# Designing a minibinder for an archaeal DJ-1/PfpI protein

The surface this binder covers is a short helix and the loop that follows it, a patch where basic, polar and hydrophobic side chains lie close together. It belongs to a DJ-1/PfpI domain-containing protein from a Micrarchaeota archaeon. All structures and binding outcomes here come from modelling, and none has been measured.

Target sequence: MRALIISNHKGVTDREITVIRKALERAGHTAKLASLTRNSILTKEGTEFKPDFAIFEVNPDFFDAVFVVGEGAAEFAGRRDVLSVVRAIALRGKVCGGITNGPLVLGAAGILGGKKATVYPKREAIKELIQDNARYSNEHVVSDGNIVTADDPESIEDFVKEVLQHI

Starting binder: SFSHLPSDEARALYAELDAIDDVYIDEIIDLFEEVKASKDPKRRAELMAEVERVDDANAVVRNSLRELKAQ

Predicted starting complex, target first:
């Protein structure tokens, strides 16, 4: 399985990237990192990660899974270039997920209609998710079909445990 | 469908429906707080059924908001 992790250049924790990447690699899968540009991602802890791709360089057909991570991902809900990549990967029936504000991007990409989902428990985020026709649940990790969502970075290990059930 | 409404009327209707949607969203959030506070499984199931009813009732409002936004 080939997975794409999408993060903004800021507003992500180390673990939202590293826990996903390590778990997938340990299970024999490939994980690649993308952001809006190839500039480094600076995490909240001050770690730098260089993306493998800028979003415009991504060919969605090479990926079986997509994960949108971080508080900073909320800005991507208004970016058609990011949404088209997420939608193209997710529509092929593989696993897709979002953590923290990543679920807002899944919602904006139009893949959460009628699905149970969670998001960072802030009123504005919950409203946005519901307005994209998700069935909001205030659980730490929610799975519905091939969609896995989680509320915040502290749920990253339970998120990944659930993701691995779909691989 | 709202595609032929003048801009002023479409904006006013959007604001009215958005206020209704806010009431539903607040209701859903409050119901989930009650679910978290309840220890009785029967009460929790009743609250979750109410969440589903509120969500379903609000779907028409959300669809109308989406149509108005698209013009």
């Amino acid at each position: 399985m080939r997975a794409l992790i999408i993060s903004n250049h800021k507003g992500v924790t180390d673990r939202e990237i590293t826990v996903i990447r390590k778990a997938l690699e340990r299970a024999g899968h490939t994980a690649k990192l993308a952001s809006l540009t190839r500039n480094s991602i600076l995490t909240k802890e001050g770690t730098e990660f260089k993306p493998d791709f800028a979003i415009f360089e991504v060919n969605p057909d090479f990926f079986d899974a997509v994960f949108v991570v971080g508080e900073g991902a909320a800005e991507f809900a208004g970016r058609r270039d990011v949404l088209s990549v997420v939608r193209a990967i997710a529509l092929r029936g593989k696993v897709c997920g979002g953590i923290t504000n990543g679920p807002l991007v899944l919602g904006a990409a139009g893949i959460l209609g009628g699905k149970k989902a969670t998001v960072y428990p802030k009123r504005e985020a919950i409203k946005e998710l519901i307005q994209d026709n998700a069935r909001y649940s205030n659980e730490h990790v929610v799975s519905d079909g091939n969609i896995v969502t989680a509320d915040d970075p502290e749920s990253i290990e339970d998120f990944v445990k659930e993701v691995l059930q779909h691989i | 469908s709202f595609s032929h409404l003048p801009s002023d009327e479409a904006r006013a209707l959007y604001a009215e429906l958005d206020a209704i949607d806010d009431v539903y969203i607040d209701e859903i959030i409050d119901l989930f707080e009650e679910v978290k506070a309840s220890k009785d499984p029967k009460r929790r199931a009743e609250l979750m059924a109410e969440v589903e009813r509120v969500d379903d009732a609000n779907a028409v409002v959300r669809n109308s908001l989406r149509e108005l936004k698209a013009q």

The binder has 71 residues, so every residue numbered above 100 is the target's. Helix 1 of the binder lies along Arg123, Ile126, Lys127, Ile130 and Gln131 and reaches the loop at Tyr136, Ser137 and Asn138. Helix 2 meets Ile130, Asn133 and Arg135. Each round alters the template, the best design so far, and is compared with it.

## The target helix and its flanking loop

In the starting binder, Asp26 forms a salt bridge with Arg123, and Ile28 rests on Ile130. Arg62 lies against Ile130 and hydrogen-bonds to its backbone and to Asn133. How does Asp26Gln/Ile28Val/Arg62Gln change predicted affinity?

It falls, and the model cannot place the variant reliably. Two charges and some hydrophobic bulk disappear together, so no single substitution can be blamed.

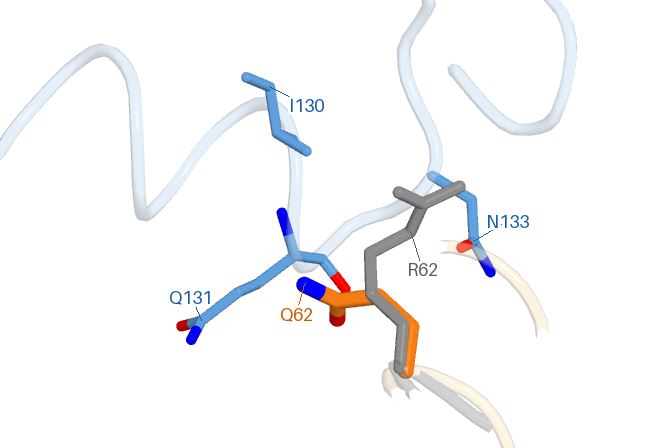
Arg62Gln near Ile130, Gln131 and Asn133, with the variant laid onto the template's pose, the old side chain gray, the new one orange and target residues blue. Only one of the repeated predictions is pictured each time, with dashes for its possible hydrogen bonds; the text goes by what most predictions agree on, which may be fewer bonds.

Ile28 touches Ile130, Ile29 sits against Arg123 and Ile126, and Arg66 grazes Gln131 and Asn133. Would Ile28Phe/Ile29Val/Arg66Tyr be a better or worse design to order?

Worse; predicted binding drops, with no dependable placement. Enlarging one isoleucine while shrinking its neighbor may spoil the fit around Ile126 and Ile130.

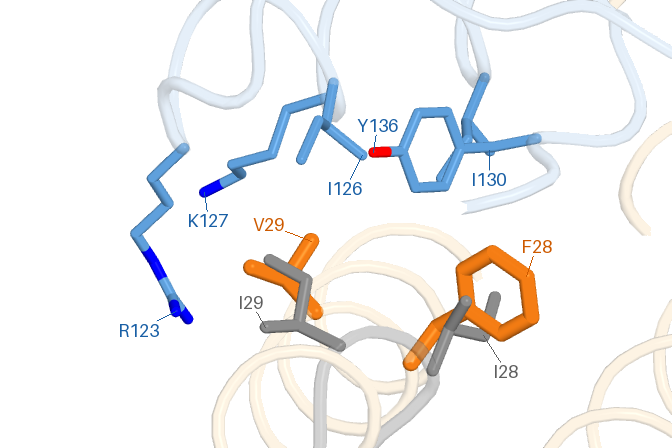
Ile29Val and Ile28Phe with the target's Arg123, Ile126, Lys127, Ile130 and Tyr136.

Asp21 hydrogen-bonds to Gln131, Ile25 nestles against Lys127 and Ile130, and Arg66 lies at the rim. Is Asp21Gln/Ile25Asp/Arg66Thr a gain, a loss or a wash?

A predicted loss, leaving the binding mode uncertain. A carboxylate beside the hydrophobic Ile130 is a plausible cause, though this round cannot separate it from the other changes.

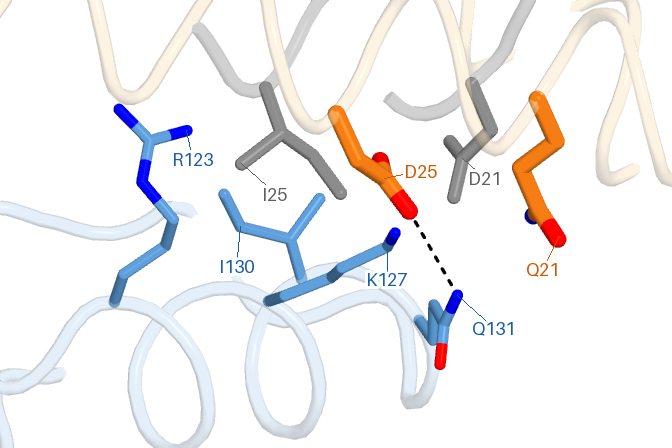
Ile25Asp and Asp21Gln with the target's Arg123, Lys127, Ile130 and Gln131.

Phe32 covers Tyr136, Ser137 and Asn138, Asp56 pairs with Arg135, and Ile25 contacts Lys127 and Ile130. How does Ile25Thr/Phe32Tyr/Asp56Asn bind compared with the template?

It is expected to bind more weakly, and no trustworthy complex emerges. Hydroxyls enter two hydrophobic contacts and the charge facing Arg135 is removed; any of these could be costly.

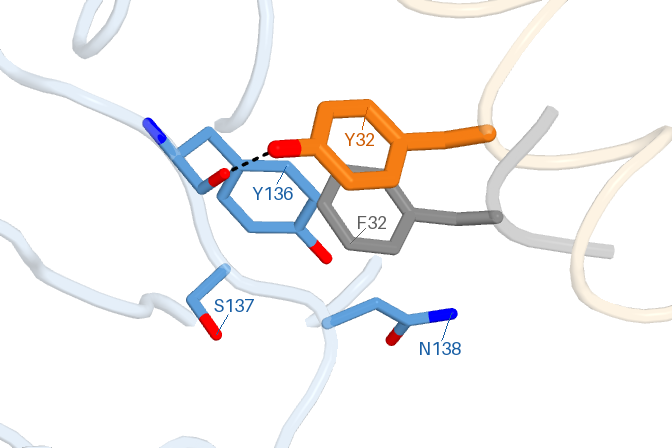
Phe32Tyr beside the target's Tyr136, Ser137 and Asn138.

With Ile25 on the target helix, Phe32 on the loop and Arg66 just reaching Gln131 and Asn133, what does Ile25Tyr/Phe32Leu/Arg66Asn do to predicted affinity?

Affinity is predicted to fall, and the binder's position is unresolved. Tyrosine may be too bulky between Lys127 and Ile130, while leucine lacks the flat ring that covered the loop.

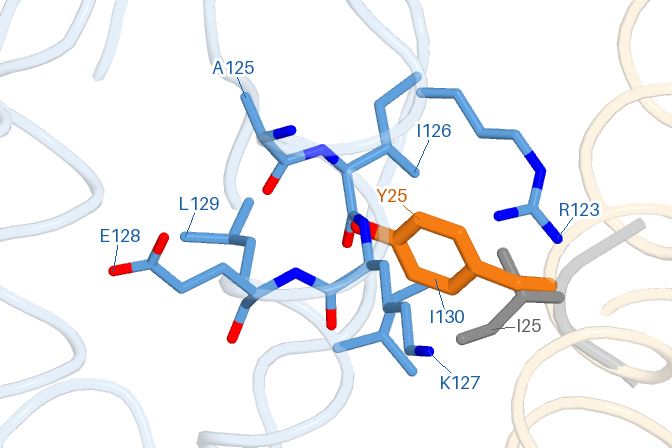
Ile25Tyr, laid onto the template's pose, beside target residues including Lys127 and Ile130.

Ile28 and Arg62 both touch Ile130, Arg62 also hydrogen-bonds to its backbone and to Asn133, and Asp56 bridges to Arg135. Is Ile28Asp/Asp56Glu/Arg62Ile a better candidate than the template?

It is worse, with lower predicted binding and no credible placement. Glutamate keeps the charge at 56, but aspartate is a poor partner for Ile130, and an isoleucine side chain cannot donate hydrogen bonds.

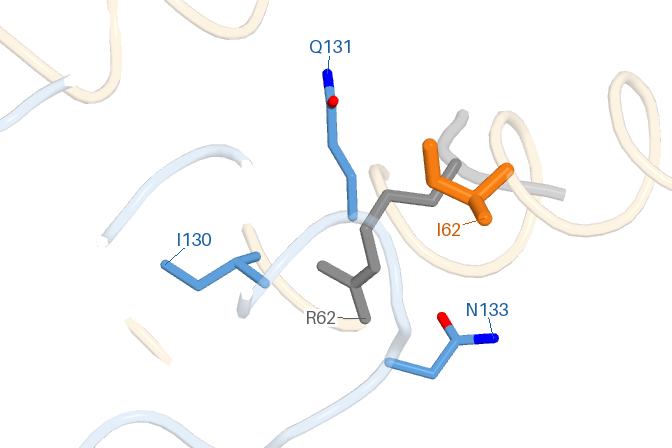
Arg62Ile, laid onto the template's pose, near Ile130, Gln131 and Asn133.

## The acidic residues and their neighbors

Asp18 brushes Gln131, Asp21 hydrogen-bonds to it, and Asp26 pairs with Arg123. Gain, loss or wash for Asp18Glu/Asp21Pro/Asp26Met?

A loss is predicted, and the model settles on no clear arrangement. Methionine cannot form the salt bridge, and proline may distort helix 1 close to the interface.

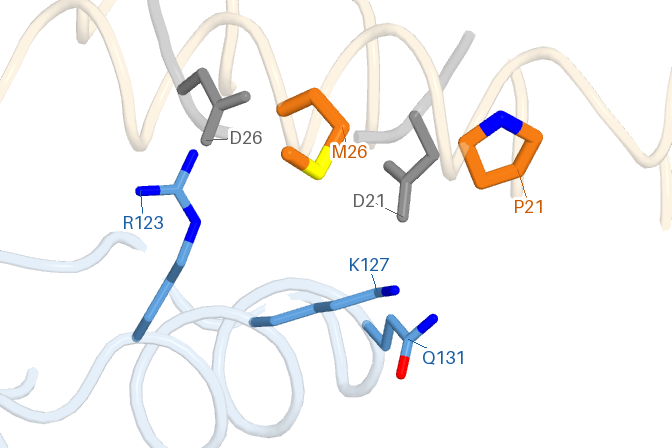
Asp26Met and Asp21Pro with the target's Arg123, Lys127 and Gln131.

Glu27, on helix 1, has no lasting contact with the target. How does Glu27Arg compare with the template?

It is predicted to bind about as well, and the template is kept. Arg27 makes no lasting contact either, which probably explains why reversing the charge is tolerated. The neighboring Ile28 loses its hold on Ile130 without evident cost.

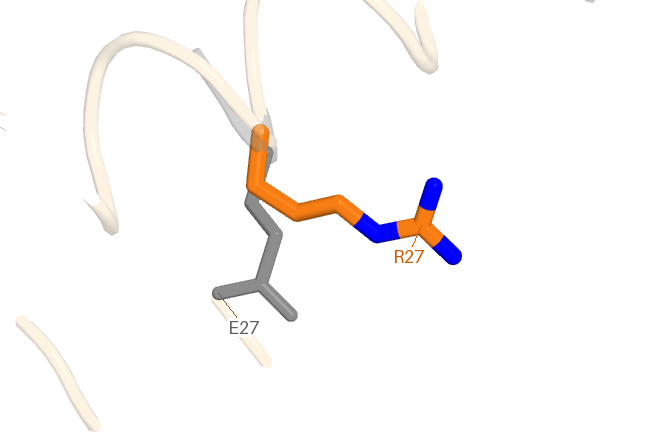
Glu27Arg, with no target residue close enough to be drawn.

Asp22, Asp26 and Asp56 form salt bridges with Lys127, Arg123 and Arg135, respectively. Which way does Asp22Thr/Asp26Tyr/Asp56Val move predicted affinity?

It falls, and the complex cannot be modelled with confidence. Each of these basic residues loses an acidic partner, suggesting that charge pairing matters collectively.

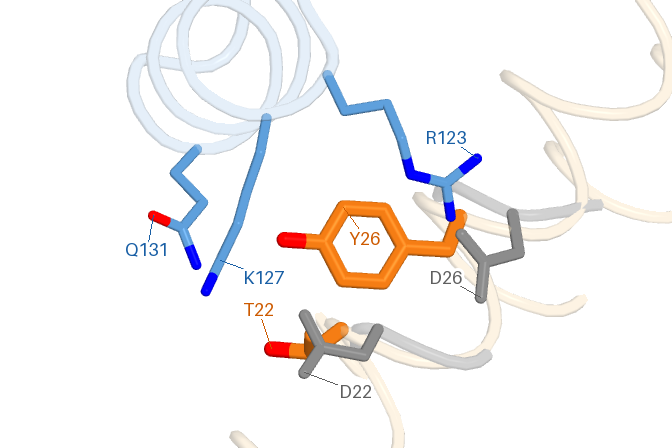
Asp26Tyr and Asp22Thr with the target's Arg123, Lys127 and Gln131.

Ile25 lies against Lys127 and Ile130. Would Ile25Asp on its own be better or worse to order?

Worse; predicted binding drops and the placement becomes unreliable, now from one substitution. Although Lys127 is positive, the position seems to need a hydrocarbon surface against the lysine's stem and Ile130.

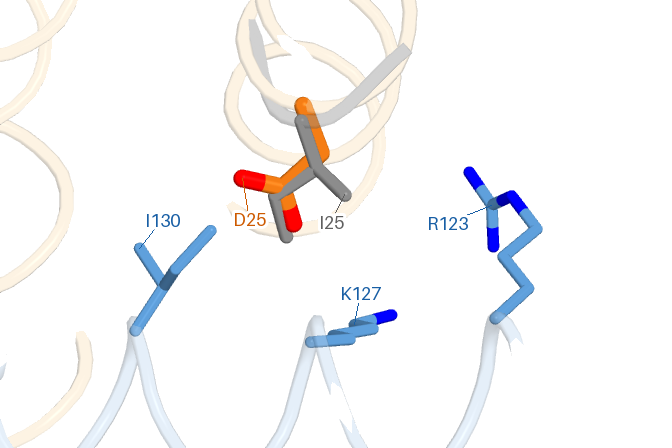
Ile25Asp, laid onto the template's pose, near Arg123, Lys127 and Ile130.

Asp40, in a binder loop, and Pro41, at the start of helix 2, make no sustained target contact, while Asp55 shares Arg135 with Asp56. Is Asp40Ser/Pro41Glu/Asp55Ser a gain, a loss or a wash?

A large predicted gain, and this variant becomes the template. Ser55 rests against Arg135, while Ser40 and Glu41 stay clear of the target. Elsewhere, new salt bridges join Glu52 to Arg135 and Glu33 to Arg123, and Arg62 hydrogen-bonds to the backbone of Gln131. Removing one acid from a crowded cluster may let Arg135 pair more favorably, or the changes at 40 and 41 may reposition the helices. The credit cannot be divided.

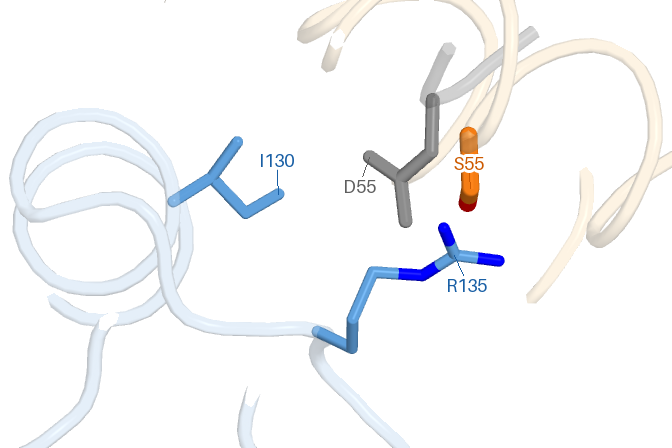
Asp55Ser with the target's Ile130 and Arg135.

## Around Lys127, Gln131 and Arg135

In the new template, Ile25 contacts Lys127 and Ile130, Glu33 pairs with Arg123, and Asp56 pairs with Arg135. How does Ile25Ala/Glu33Gln/Asp56Gln bind by comparison?

More weakly, the model predicts. Ala25 keeps Lys127 but no longer reaches Ile130, Gln33 only skims Arg123, and Gln56 lets go of the target. Added contacts from Asp22 to Gln131, Asp26 to Lys127 and Arg62 to Asn133 apparently cannot replace the lost packing and charge pairs.

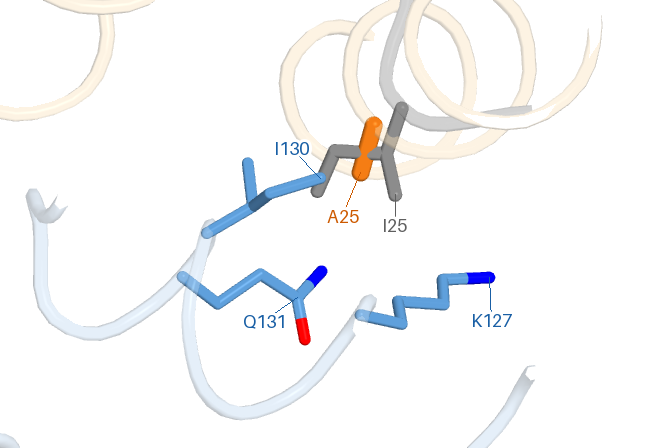
Ile25Ala with the target's Lys127, Ile130 and Gln131.

Leucine has the same atoms as isoleucine but branches farther from the backbone. What happens to predicted affinity with Ile25Leu, at the contact with Lys127 and Ile130?

It falls sharply. Leu25 keeps both partners and adds Gln131, and Asp26 gains a salt bridge with Lys127, so the contacts do not explain the drop. Together with the other replacements at 25, it suggests that isoleucine's shape matters as well as its hydrophobicity.

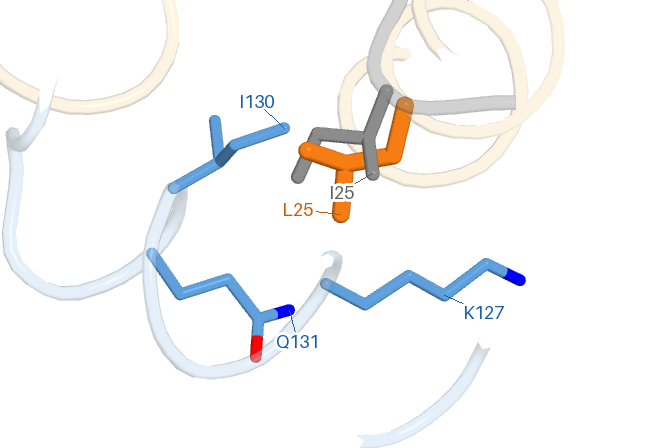
Ile25Leu with the target's Lys127, Ile130 and Gln131.

Ala19 on helix 1 and Val51 on helix 2 have no persistent target contact, while Arg66 now leans on Asn133. Is Ala19Pro/Val51Ile/Arg66His a better or worse choice to order?

Better; predicted binding improves, and all three substitutions pass into the template. None of the new side chains holds on to the target, but a backbone hydrogen bond appears between Asp26 and Arg123. The benefit may be indirect, through the binder's shape or one less positive charge near a basic surface.

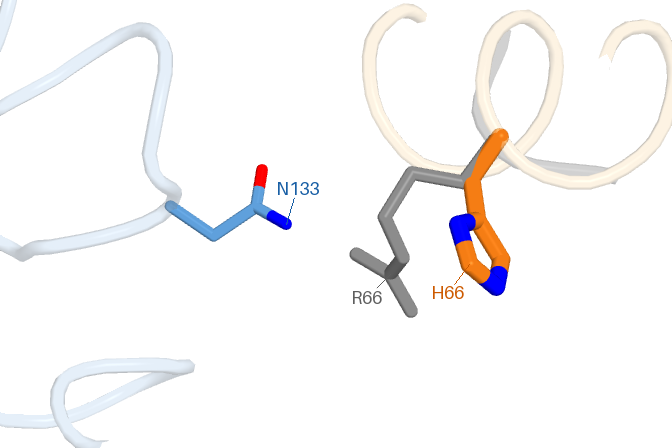
Arg66His beside the target's Asn133.

Asp56 still forms its salt bridge with Arg135. Gain, loss or wash for Asp56Thr?

A predicted loss. Thr56 makes only glancing contact with Arg135, so the missing charge pair is the likely reason. Glu52 evidently does not make this acid redundant.

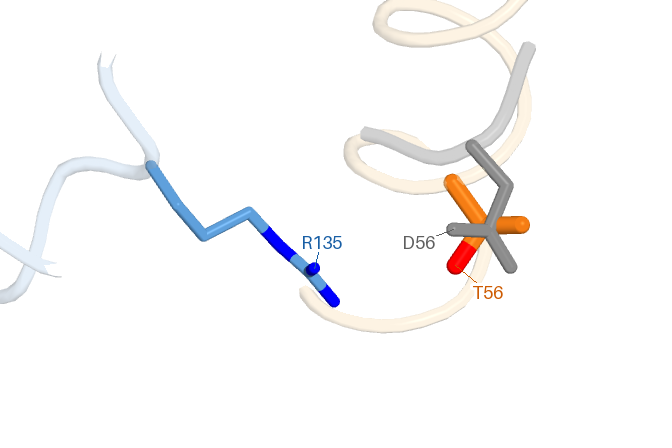
Asp56Thr beside the target's Arg135.

Asp21 no longer makes a regular contact with the target in this template. How does Asp21Glu bind in comparison?

It is predicted to bind far more weakly. Glu21 just reaches Gln131 and Arg62 settles against Asn133, while the backbone hydrogen bond between Asp26 and Arg123 disappears. The longer side chain may nudge helix 1 out of position, though these small changes hardly account for so large a drop.

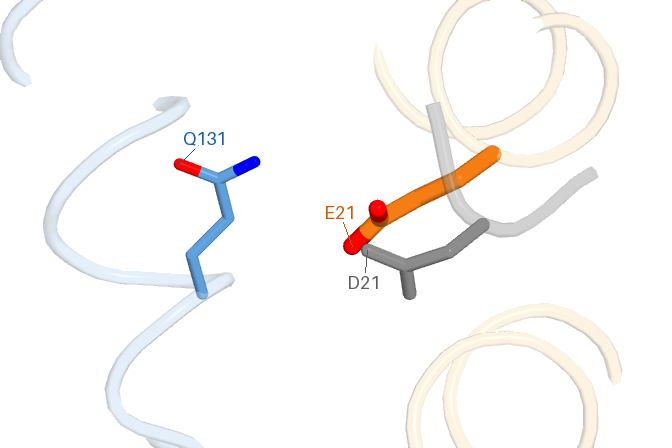
Asp21Glu beside the target's Gln131.

Asp30 pairs with Arg123 in this template, and Phe32 covers Tyr136, Ser137 and Asn138. Arg62 lies on Gln131, hydrogen-bonding to its backbone and to Asn133. How does Asp30Tyr/Phe32Lys/Arg62His change predicted affinity?

It falls steeply, and no convincing complex forms in the model. A salt bridge, an aromatic contact and arginine's long reach are given up at once, and their separate costs are unknown.

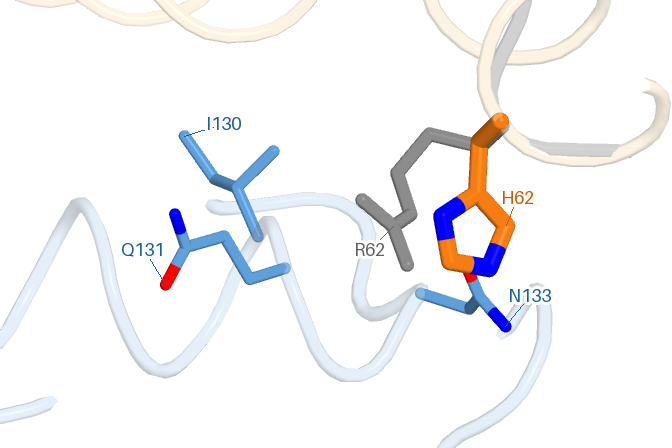
Arg62His, laid onto the template's pose, near Ile130, Gln131 and Asn133.

Ile28 now has only a marginal contact with Ile130. Would Ile28Val be better or worse to order?

Worse; predicted binding drops. Val28 touches Ile130 just as lightly, but on helix 2, Glu52 and Asp56 lose their salt bridges with Arg135 and Arg62 loses its hydrogen bond to Asn133. Ile28 may help position the two helices, which would fit the small cost of losing its direct contact under Glu27Arg.

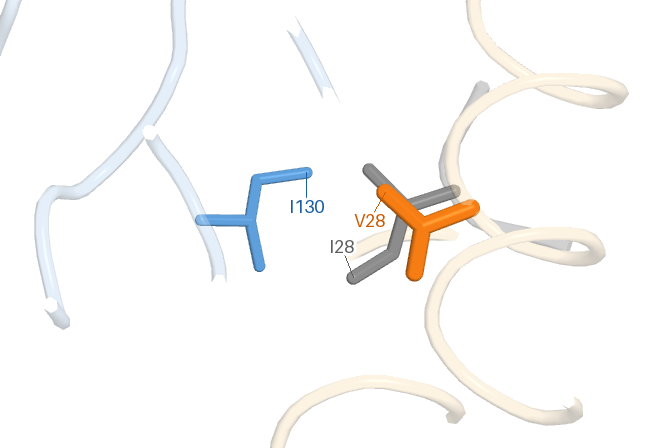
Ile28Val beside the target's Ile130.

Asp21 remains without a firm target partner. Is Asp21Ser a gain, a loss or a wash?

A predicted gain, and the substitution is kept. Ser21 has no firm partner either, so the contacts offer no explanation. The variants with glutamine, proline and glutamate here all fare worse, the first two alongside other changes, which suggests that a small, neutral, polar side chain suits this edge.

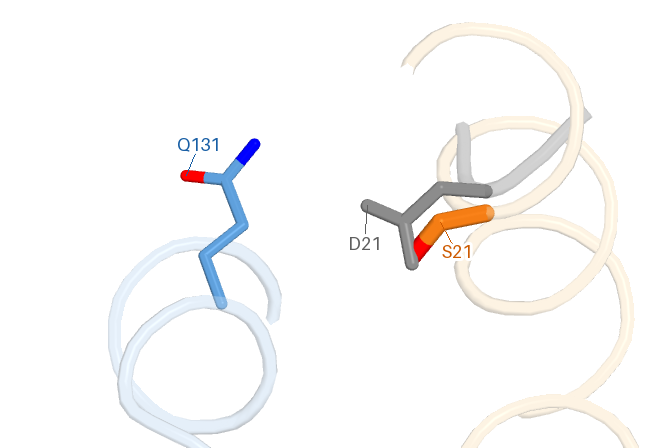
Asp21Ser beside the target's Gln131.

## What the target asks of a binder

The best design carries Ala19Pro/Asp21Ser/Asp40Ser/Pro41Glu/Val51Ile/Asp55Ser/Arg66His. It is predicted to bind far better than the starting binder, with a confidently modelled interface.

Final binder: SFSHLPSDEARALYAELDPISDVYIDEIIDLFEEVKASKSEKRRAELMAEIERVSDANAVVRNSLHELKAQ

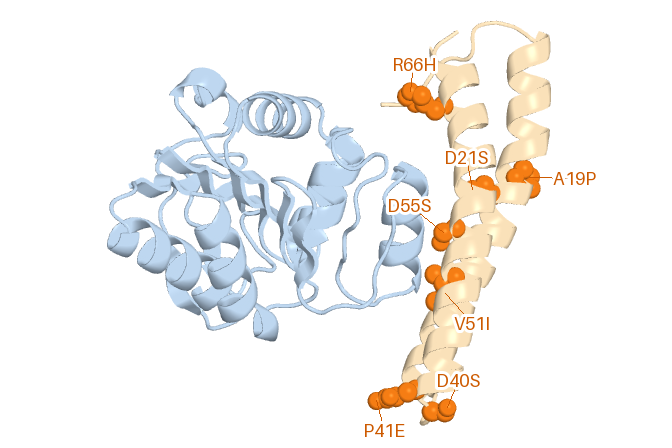
The whole final complex, with the target pale blue, the binder pale orange and side chains that differ from the start as orange spheres.

The predictions favor a hydrophobic strip on helix 1: Ile25 against Lys127 and Ile130, Ile29 against Arg123, Ile126 and Lys127, and Phe32 over Tyr136, Ser137 and Asn138. The evidence is strongest for isoleucine at 25, since 29 and 32 are changed only in combinations. Ile28 appears to support the arrangement indirectly.

Around this strip, the modelled interface favors acids facing the target's basic residues: Asp22 for Lys127; Asp26, Asp30 and Glu33 for Arg123; and Glu52 and Asp56 for Arg135, with a small serine at 55. Arg62 supplies a long hydrogen-bond donor to the backbone of Gln131, although it too is never changed alone.

The predictions argue against replacing Ile25, even with leucine, trimming Ile28, removing the charge at 56 or lengthening the acid at 21. They favor keeping the central side chains and making adjustments at the margins, such as serine at 21.